Side-chain substitutions in a minibinder against a DUF433 protein

The target is a DUF433 domain-containing protein from Actinomycetota.

Target sequence: MSTHSGSIQRSFRLSRRTADLLDEASDASGETRNALTDRLLGEAVRTDRHPLIRFRSSEDGRREPWLIGTRLRVRQVITTVRAHGGDIDIASEYLGTAPTNVRAAVDYVADFGDEIERDIERAHEIERREKERWERGRAALT

Starting sequence of the 94-residue minibinder: GREELLEYASIALRLLPGSETDVEILKDYVYLVDEPEYSDDPKIDLKSYRNFLKEFEELYEEYKDKYSEEDKEIVRKFLKLLAEFIEEYERRYV

The predicted pose of the binder on its target:
Amino acid sequence: MSTHSGSIQRSFRLSRRTADLLDEASDASGETRNALTDRLLGEAVRTDRHPLIRFRSSEDGRREPWLIGTRLRVRQVITTVRAHGGDIDIASEYLGTAPTNVRAAVDYVADFGDEIERDIERAHEIERREKERWERGRAALT
Amino acid sequence: GREELLEYASIALRLLPGSETDVEILKDYVYLVDEPEYSDDPKIDLKSYRNFLKEFEELYEEYKDKYSEEDKEIVRKFLKLLAEFIEEYERRYV
Repeated sequence: MSTHSGSIQRSFRLSRRTADLLDEASDASGETRNALTDRLLGEAVRTDRHPLIRFRSSEDGRREPWLIGTRLRVRQVITTVRAHGGDIDIASEYLGTAPTNVRAAVDYVADFGDEIERDIERAHEIERREKERWERGRAALT
Repeated sequence: GREELLEYASIALRLLPGSETDVEILKDYVYLVDEPEYSDDPKIDLKSYRNFLKEFEELYEEYKDKYSEEDKEIVRKFLKLLAEFIEEYERRYV
């Protein structure tokens, strides 16, 4: 039994209009219907539970949660809260956003903390790799 | 300009330890500056920009004695470009 990447089959009956919209979106994006349905449904369930969160594409094409009406990613807010001793009010003042937005990010992590920790780790690895690349480039000039 | 600020931000983050998340947020803010539906309030955004500038200035002062003259100039240029952007932002949007 796979606990990592296993998928399961579930069958749904869709209205014709919904099925047509899915087909059009699949054609436009180039994603398979299975991949697109899994993504759209997963994001919709998450945003239904967390109404201040929306998903947007990152630079590498991956989807990640953002605070609606802001330019802040959930992982950035969490990293900032941690940098300020876990103090929501200090972090909200520093970021220039309402404490409600910071609390929404914290509430999201309560349900999906594993995913946000992976997002944070990925961001750190990207920066570490880019810094090492930059350092090697500088060293090559001497 | 905005493009030059983004270029220098990308270089400066490697010279200002612990600044990575703040620089990333700044770059997101600068990139989306003309998209107001992604911002709470221009006055609130202005406060955020000023907080970041203050933090970056404190980091520069903390580490400047460890920099080559070339690296000092890079960080100083970044700080100047950010301060200029903040002044322009206040004038245009606040």

All structures and binding effects described here are computed, and none is measured.

The first mutant combines Leu13Val and Phe52Trp in the binder, whose Leu13 lies against target Glu127 and Phe52 against target Tyr94. Predicted affinity is essentially unchanged, so the starting design stays. Trp52 keeps the aromatic contact, while the shorter Val13 only grazes Glu127.

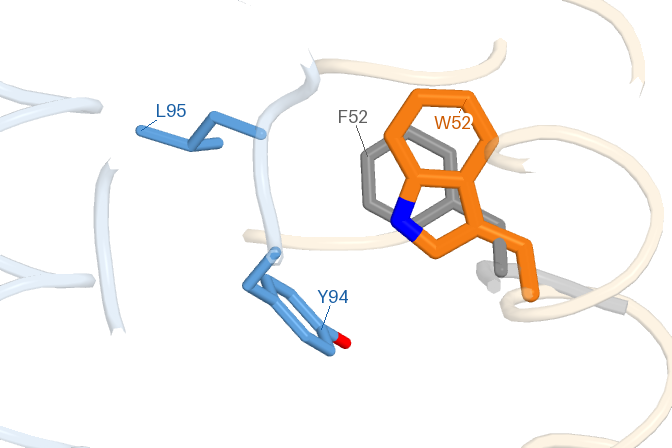
Phe52Trp beside target Tyr94 and Leu95, with the old side chain gray, the new one orange and target residues blue. These views use one predicted model apiece and draw its polar contacts as dashes; the text follows the consensus of the predictions, so the two can differ.

Ile44Asn alters a residue in the binder's third helix that rests on target Gly96. The predicted effect is positive, and this becomes the best design so far. Asn44 still meets Gly96, and binder Ile11 gains contact with target Trp134. A polar amide may suit the exposed backbone of a glycine loop better than a hydrocarbon does.

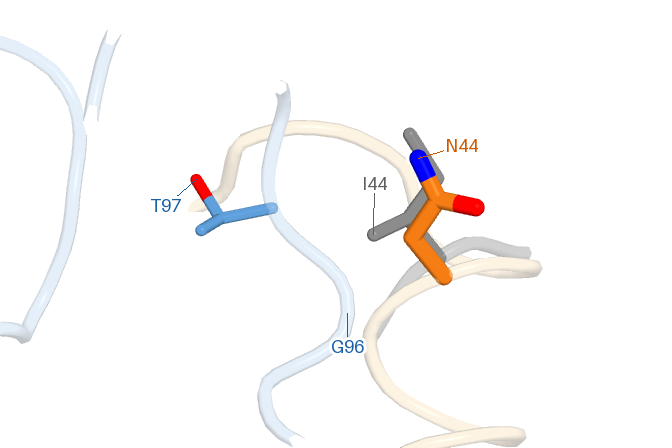
Ile44Asn near target Gly96 and Thr97.

Asp22Phe and Ile25Gln come together in the second helix, where Asp22 hydrogen-bonds to target Tyr94 and Ile25 sits against target Leu72 and Gln76. Predicted affinity decreases sharply, and the pair is dropped. No reliable bound arrangement emerges. Losing a hydrogen bond and making a nonpolar contact polar could each contribute.

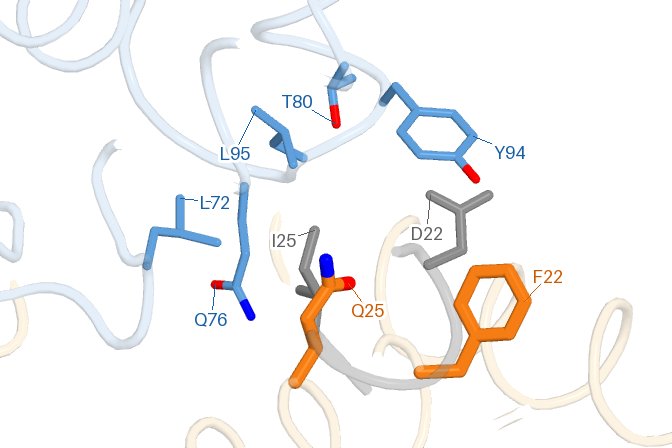
Asp22Phe and Ile25Gln among target Leu72, Gln76 and Tyr94.

Leu32Phe enlarges a residue that touches target Arg71 and hydrogen-bonds to it through the backbone. The predicted effect is neutral, and leucine is retained. Phe32 makes both contacts too, suggesting that the ring adds little.

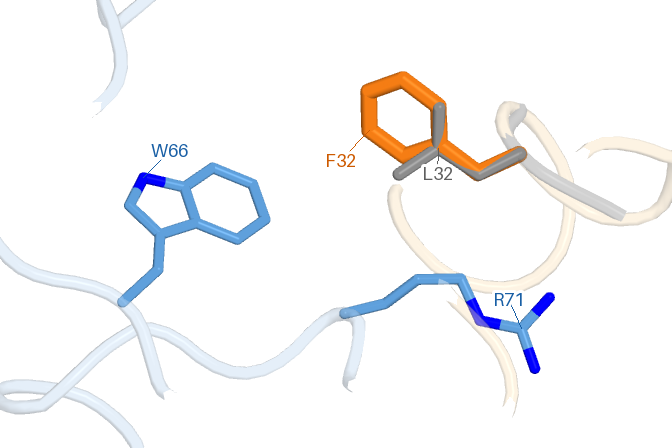
Leu32Phe beside target Trp66 and Arg71.

The next mutant carries Glu24Phe and Val33Leu. Binder Glu24 forms a salt bridge with target Arg75 and a hydrogen bond with target Gln76, while loop residue Val33 brushes target Arg71. The mutant greatly underperforms in silico and is set aside. Its placement on the target is uncertain. Phenylalanine cannot supply glutamate's polar bonds, a plausible cause, though Val33Leu may share responsibility.

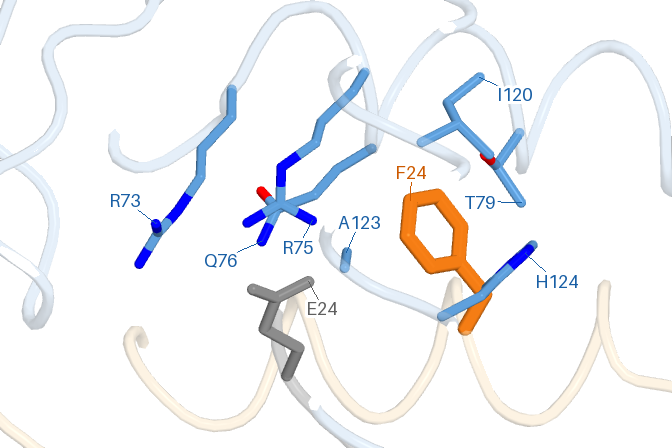
Glu24Phe, overlaid on the earlier design's pose, near target Arg73, Arg75 and Gln76.

Asp28Pro and Tyr29Gly replace neighbors in the second helix. Asp28 pairs with target Arg73 and hydrogen-bonds to Gln76, near the like charge of Glu59; Tyr29 covers target Arg71 and Leu72 and bonds to the Leu95 backbone. The predicted effect is strongly negative, and neither is kept. The complex cannot be modelled with confidence. Both substitutions remove interacting groups, and proline and glycine may also destabilize the helix.

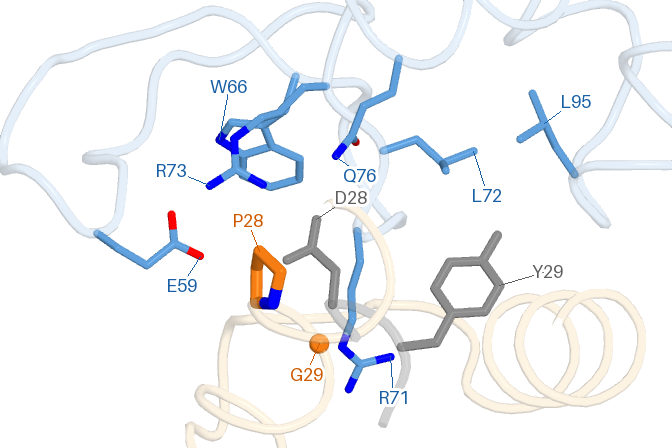
Asp28Pro and Tyr29Gly facing target Arg71, Leu72, Arg73 and Gln76.

Arg14Phe is paired with Glu62Lys. In the first helix, Arg14 lies along target Glu130, Lys131 and Trp134, whereas binder Glu62 has no lasting target contact. Predicted affinity holds about level, and the pair is not adopted. Phe14 covers the same residues and Lys62 stays unengaged, so a ring can apparently stand in for arginine.

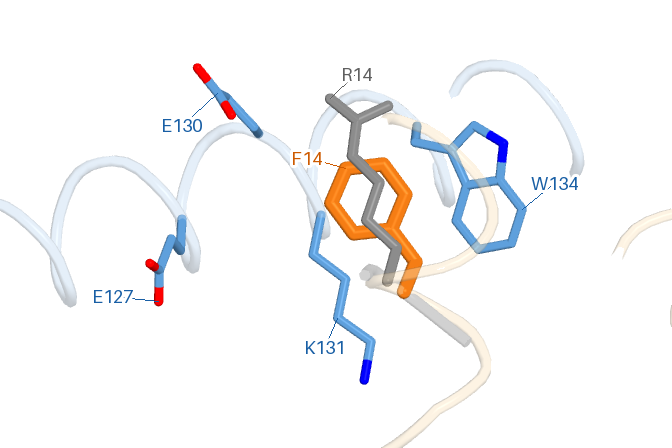
Arg14Phe against target Glu130, Lys131 and Trp134.

Another mutant joins Asp22Phe with Asn44Thr, changing the hydrogen-bond partner of target Tyr94 and the residue on target Gly96. It underperforms in silico and is discarded. Phe22 touches Tyr94 without the hydrogen bond, and Thr44 has no stable contact. Either loss could matter.

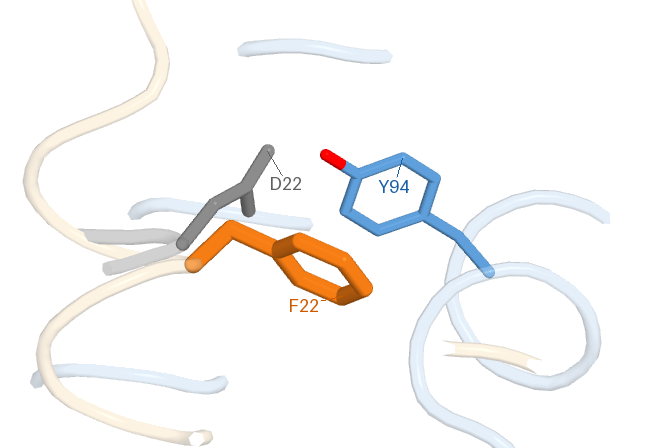
Asp22Phe beside target Tyr94.

Asp22Leu changes that partner of target Tyr94 alone. Predicted affinity decreases, so aspartate remains. Like phenylalanine, leucine reaches the tyrosine but cannot hydrogen-bond to it, which suggests that nonpolar contact is insufficient here.

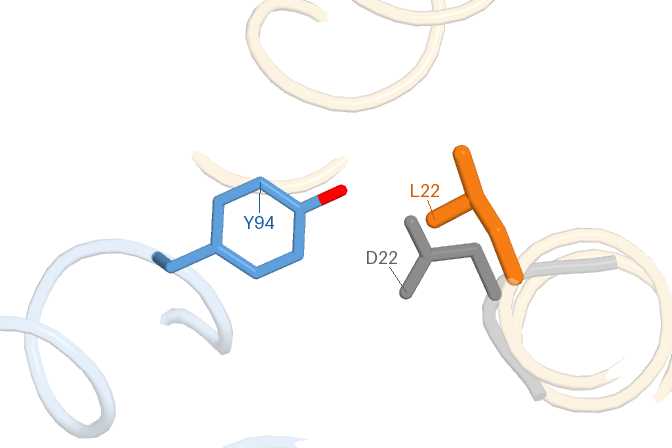
Asp22Leu beside target Tyr94.

Asp40Arg reverses the charge of a binder loop residue that scarcely reaches target Gly69. The mutant performs about equally in silico and is not kept. Arg40 settles against Gly69, but binder Asp28 loses its bond to target Gln76 and binder Tyr29 leaves target Leu72, perhaps offsetting the gain.

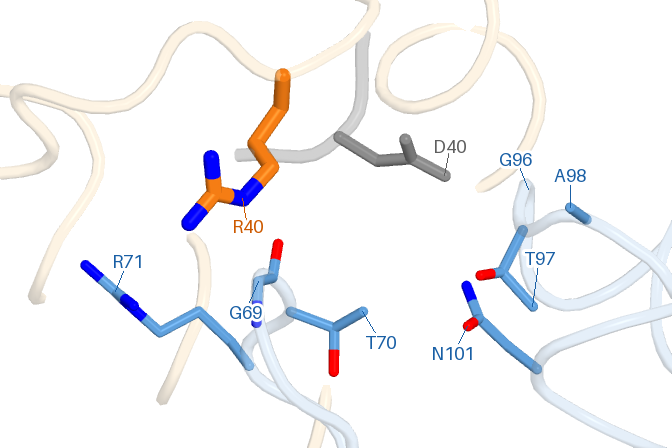
Asp40Arg near target Gly69, Thr70 and Arg71.

Arg14Trp puts an indole where arginine meets target Glu130, Lys131 and Trp134. Predicted affinity hardly moves, leaving the best design so far in place. Trp14 keeps these contacts and extends to target Glu127, again suggesting that this helical surface accepts a broad, flat side chain.

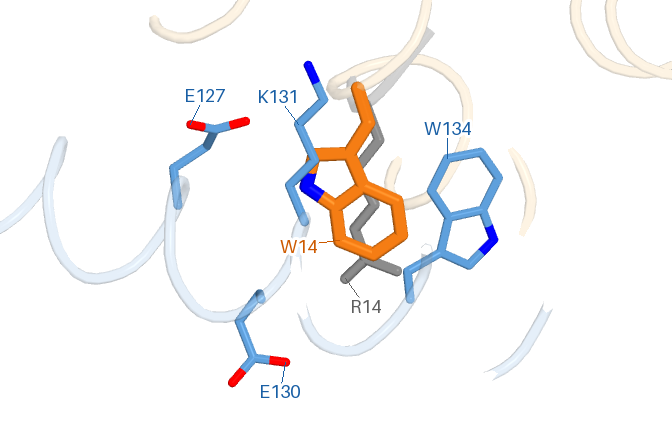
Arg14Trp along target Glu127, Glu130, Lys131 and Trp134.

Glu24Tyr replaces the carboxylate that engages target Arg75 and Gln76. A large decrease in predicted affinity follows, and glutamate stays. Tyr24 loses both bonds and lies against target Glu127 instead. As a lone substitution, it points more directly to the value of an acid beside Arg75.

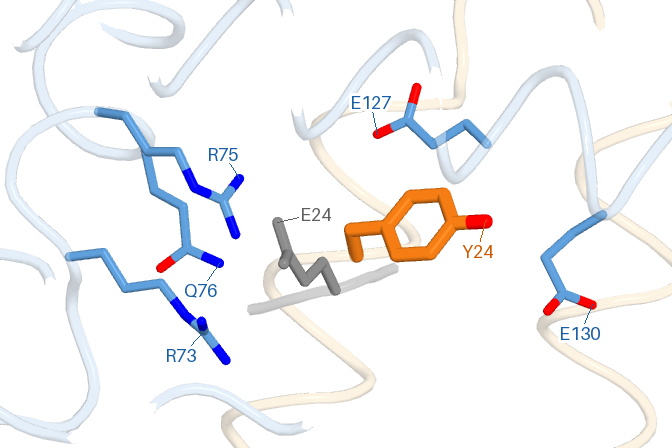
Glu24Tyr among target Arg75, Gln76 and Glu127.

Phe52Trp, now by itself, enlarges the ring resting on target Tyr94. The predicted effect is negative, so phenylalanine is kept. Trp52 adds a hydrogen bond to Tyr94, but binder Asn51 loses its bonds to the target backbone at Glu93 and Tyr94. The trade may be unfavorable, although the neutral result alongside Leu13Val in the starting design suggests that the cost depends on context.

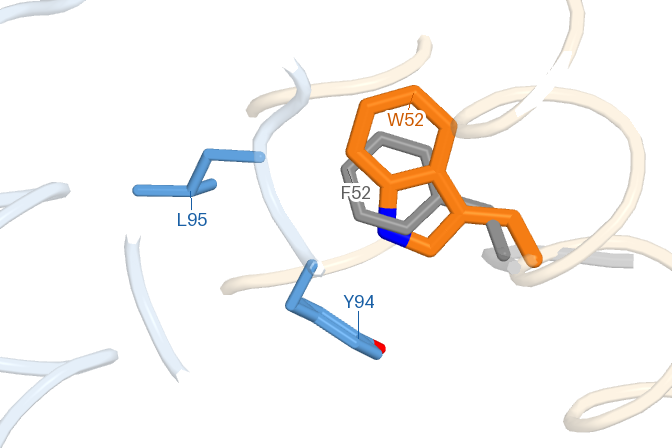
Phe52Trp next to target Tyr94 and Leu95.

Arg14Leu shortens the side chain spanning target Glu130, Lys131 and Trp134. This mutant underperforms in silico and is dropped. Leu14 retains Lys131 and Trp134 but misses Glu130, which both aromatic replacements reach. Leucine may cover too little of this helix.

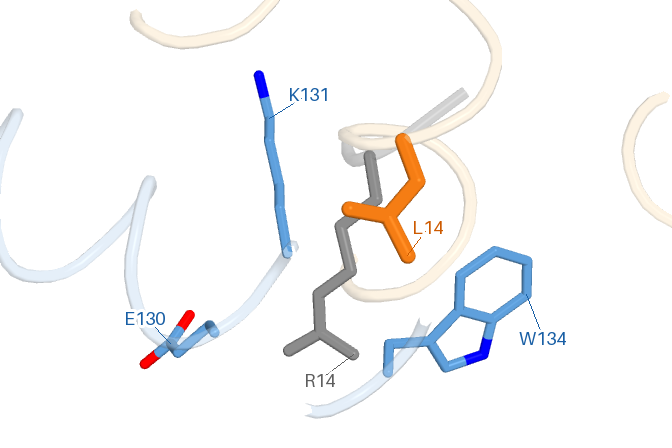
Arg14Leu near target Glu130, Lys131 and Trp134.

Ser48Met alters a third-helix residue that touches target Leu95 and hydrogen-bonds to its backbone. Predicted affinity increases, making this the best design so far. Met48 gives up the bond but stays against Leu95, which binder Phe52 now also touches, and binder Tyr29 shifts its hydrogen bond to the target Arg71 backbone. Fuller nonpolar packing around Leu95 probably outweighs the lost bond.

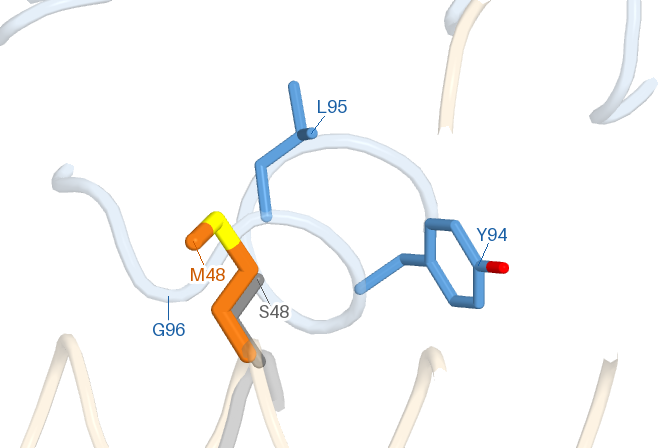
Ser48Met beside target Tyr94, Leu95 and Gly96.

Asn51Trp replaces an amide that lies on target Tyr94 and bonds to the backbone of Glu93 and Tyr94. Predicted affinity decreases steeply, and asparagine is retained. Trp51 makes only glancing contact, and binder Lys47 loses its salt bridge to Glu93. The site seems to need a compact hydrogen-bonding group.

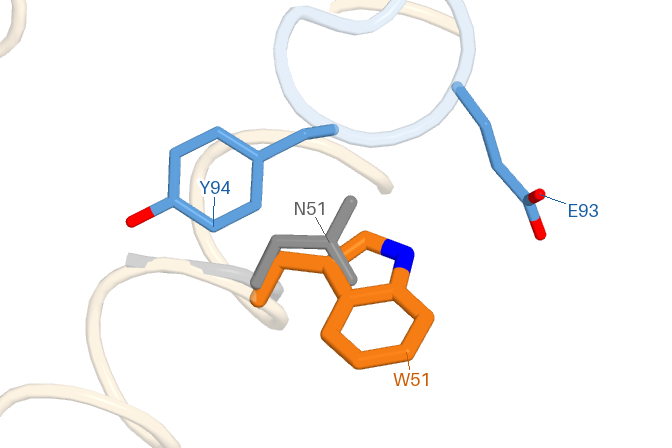
Asn51Trp facing target Glu93 and Tyr94.

Arg14Phe returns with Leu32Thr. In the best design so far, Arg14 pairs with target Glu127 and touches Lys131 and Trp134, while Leu32 rests on target Arg71. The mutant outperforms that design in silico, and both substitutions are carried forward. Phe14 spreads over target Glu130, Lys131 and Trp134, Thr32 bonds to Arg71 through both side chain and backbone, and binder Tyr38 gains a hydrogen bond to target Arg56. The threonine hydroxyl is a plausible contributor, but neither substitution is tested alone.

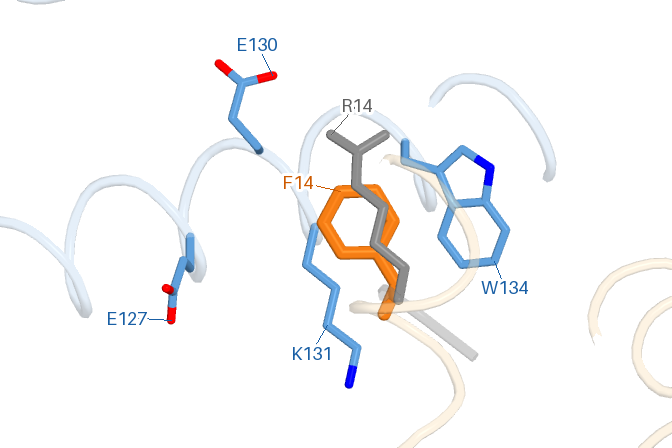
Arg14Phe along target Glu127, Glu130, Lys131 and Trp134.

Ser39Asp changes a loop residue joined to target Gly69 by a hydrogen bond between backbones. The predicted effect is neutral, and serine stays. Asp39 preserves the bond, as might be expected of a main-chain interaction. Its added contact with Gly69 may be balanced by binder Tyr38 losing target Arg56 and Thr70.

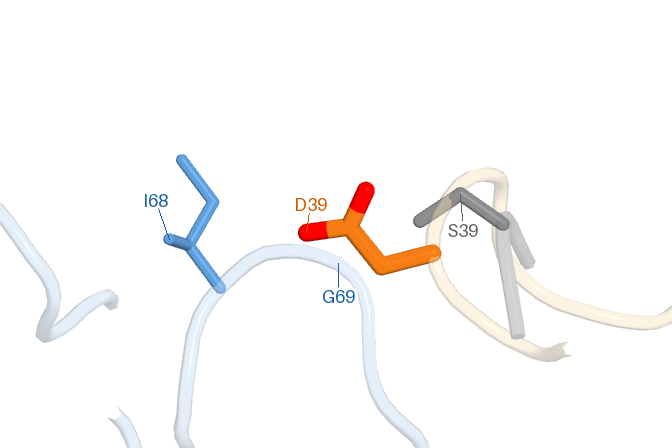
Ser39Asp near target Ile68 and Gly69.

The best design overall carries Arg14Phe, Leu32Thr, Ile44Asn and Ser48Met. It far outperforms the start in silico, and its interface is predicted with confidence.

Final sequence: GREELLEYASIALFLLPGSETDVEILKDYVYTVDEPEYSDDPKNDLKMYRNFLKEFEELYEEYKDKYSEEDKEIVRKFLKLLAEFIEEYERRYV

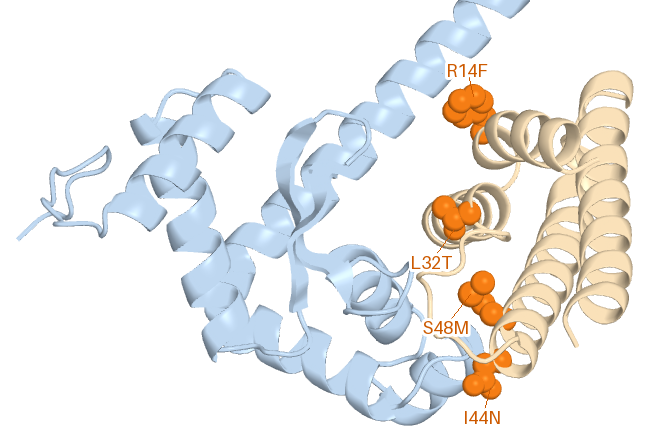
The final complex, with the target pale blue, the binder pale orange and side chains that differ from the start as orange spheres.

The predictions favor a binder whose second helix offers specific polar partners: Glu24 for target Arg75 and Gln76, and Asp22 for target Tyr94. They also favor keeping binder Ile25, Asp28 and Tyr29 against the target stretch from Arg71 to Gln76, with Thr32 bonding to Arg71, although that evidence comes from paired substitutions.

In the third helix, the models prefer compact amides at positions 44 and 51, next to the target backbone, and nonpolar Met48 and Phe52 around target Leu95 and Tyr94. Binder position 14 accepts arginine or an aromatic ring across target Lys131 and Trp134, while leucine is less suitable. The predictions argue against nonpolar residues at 22, aromatic rings at 24, tryptophan at 51 and possibly 52, and the helix-breaking pair of proline and glycine at 28 and 29.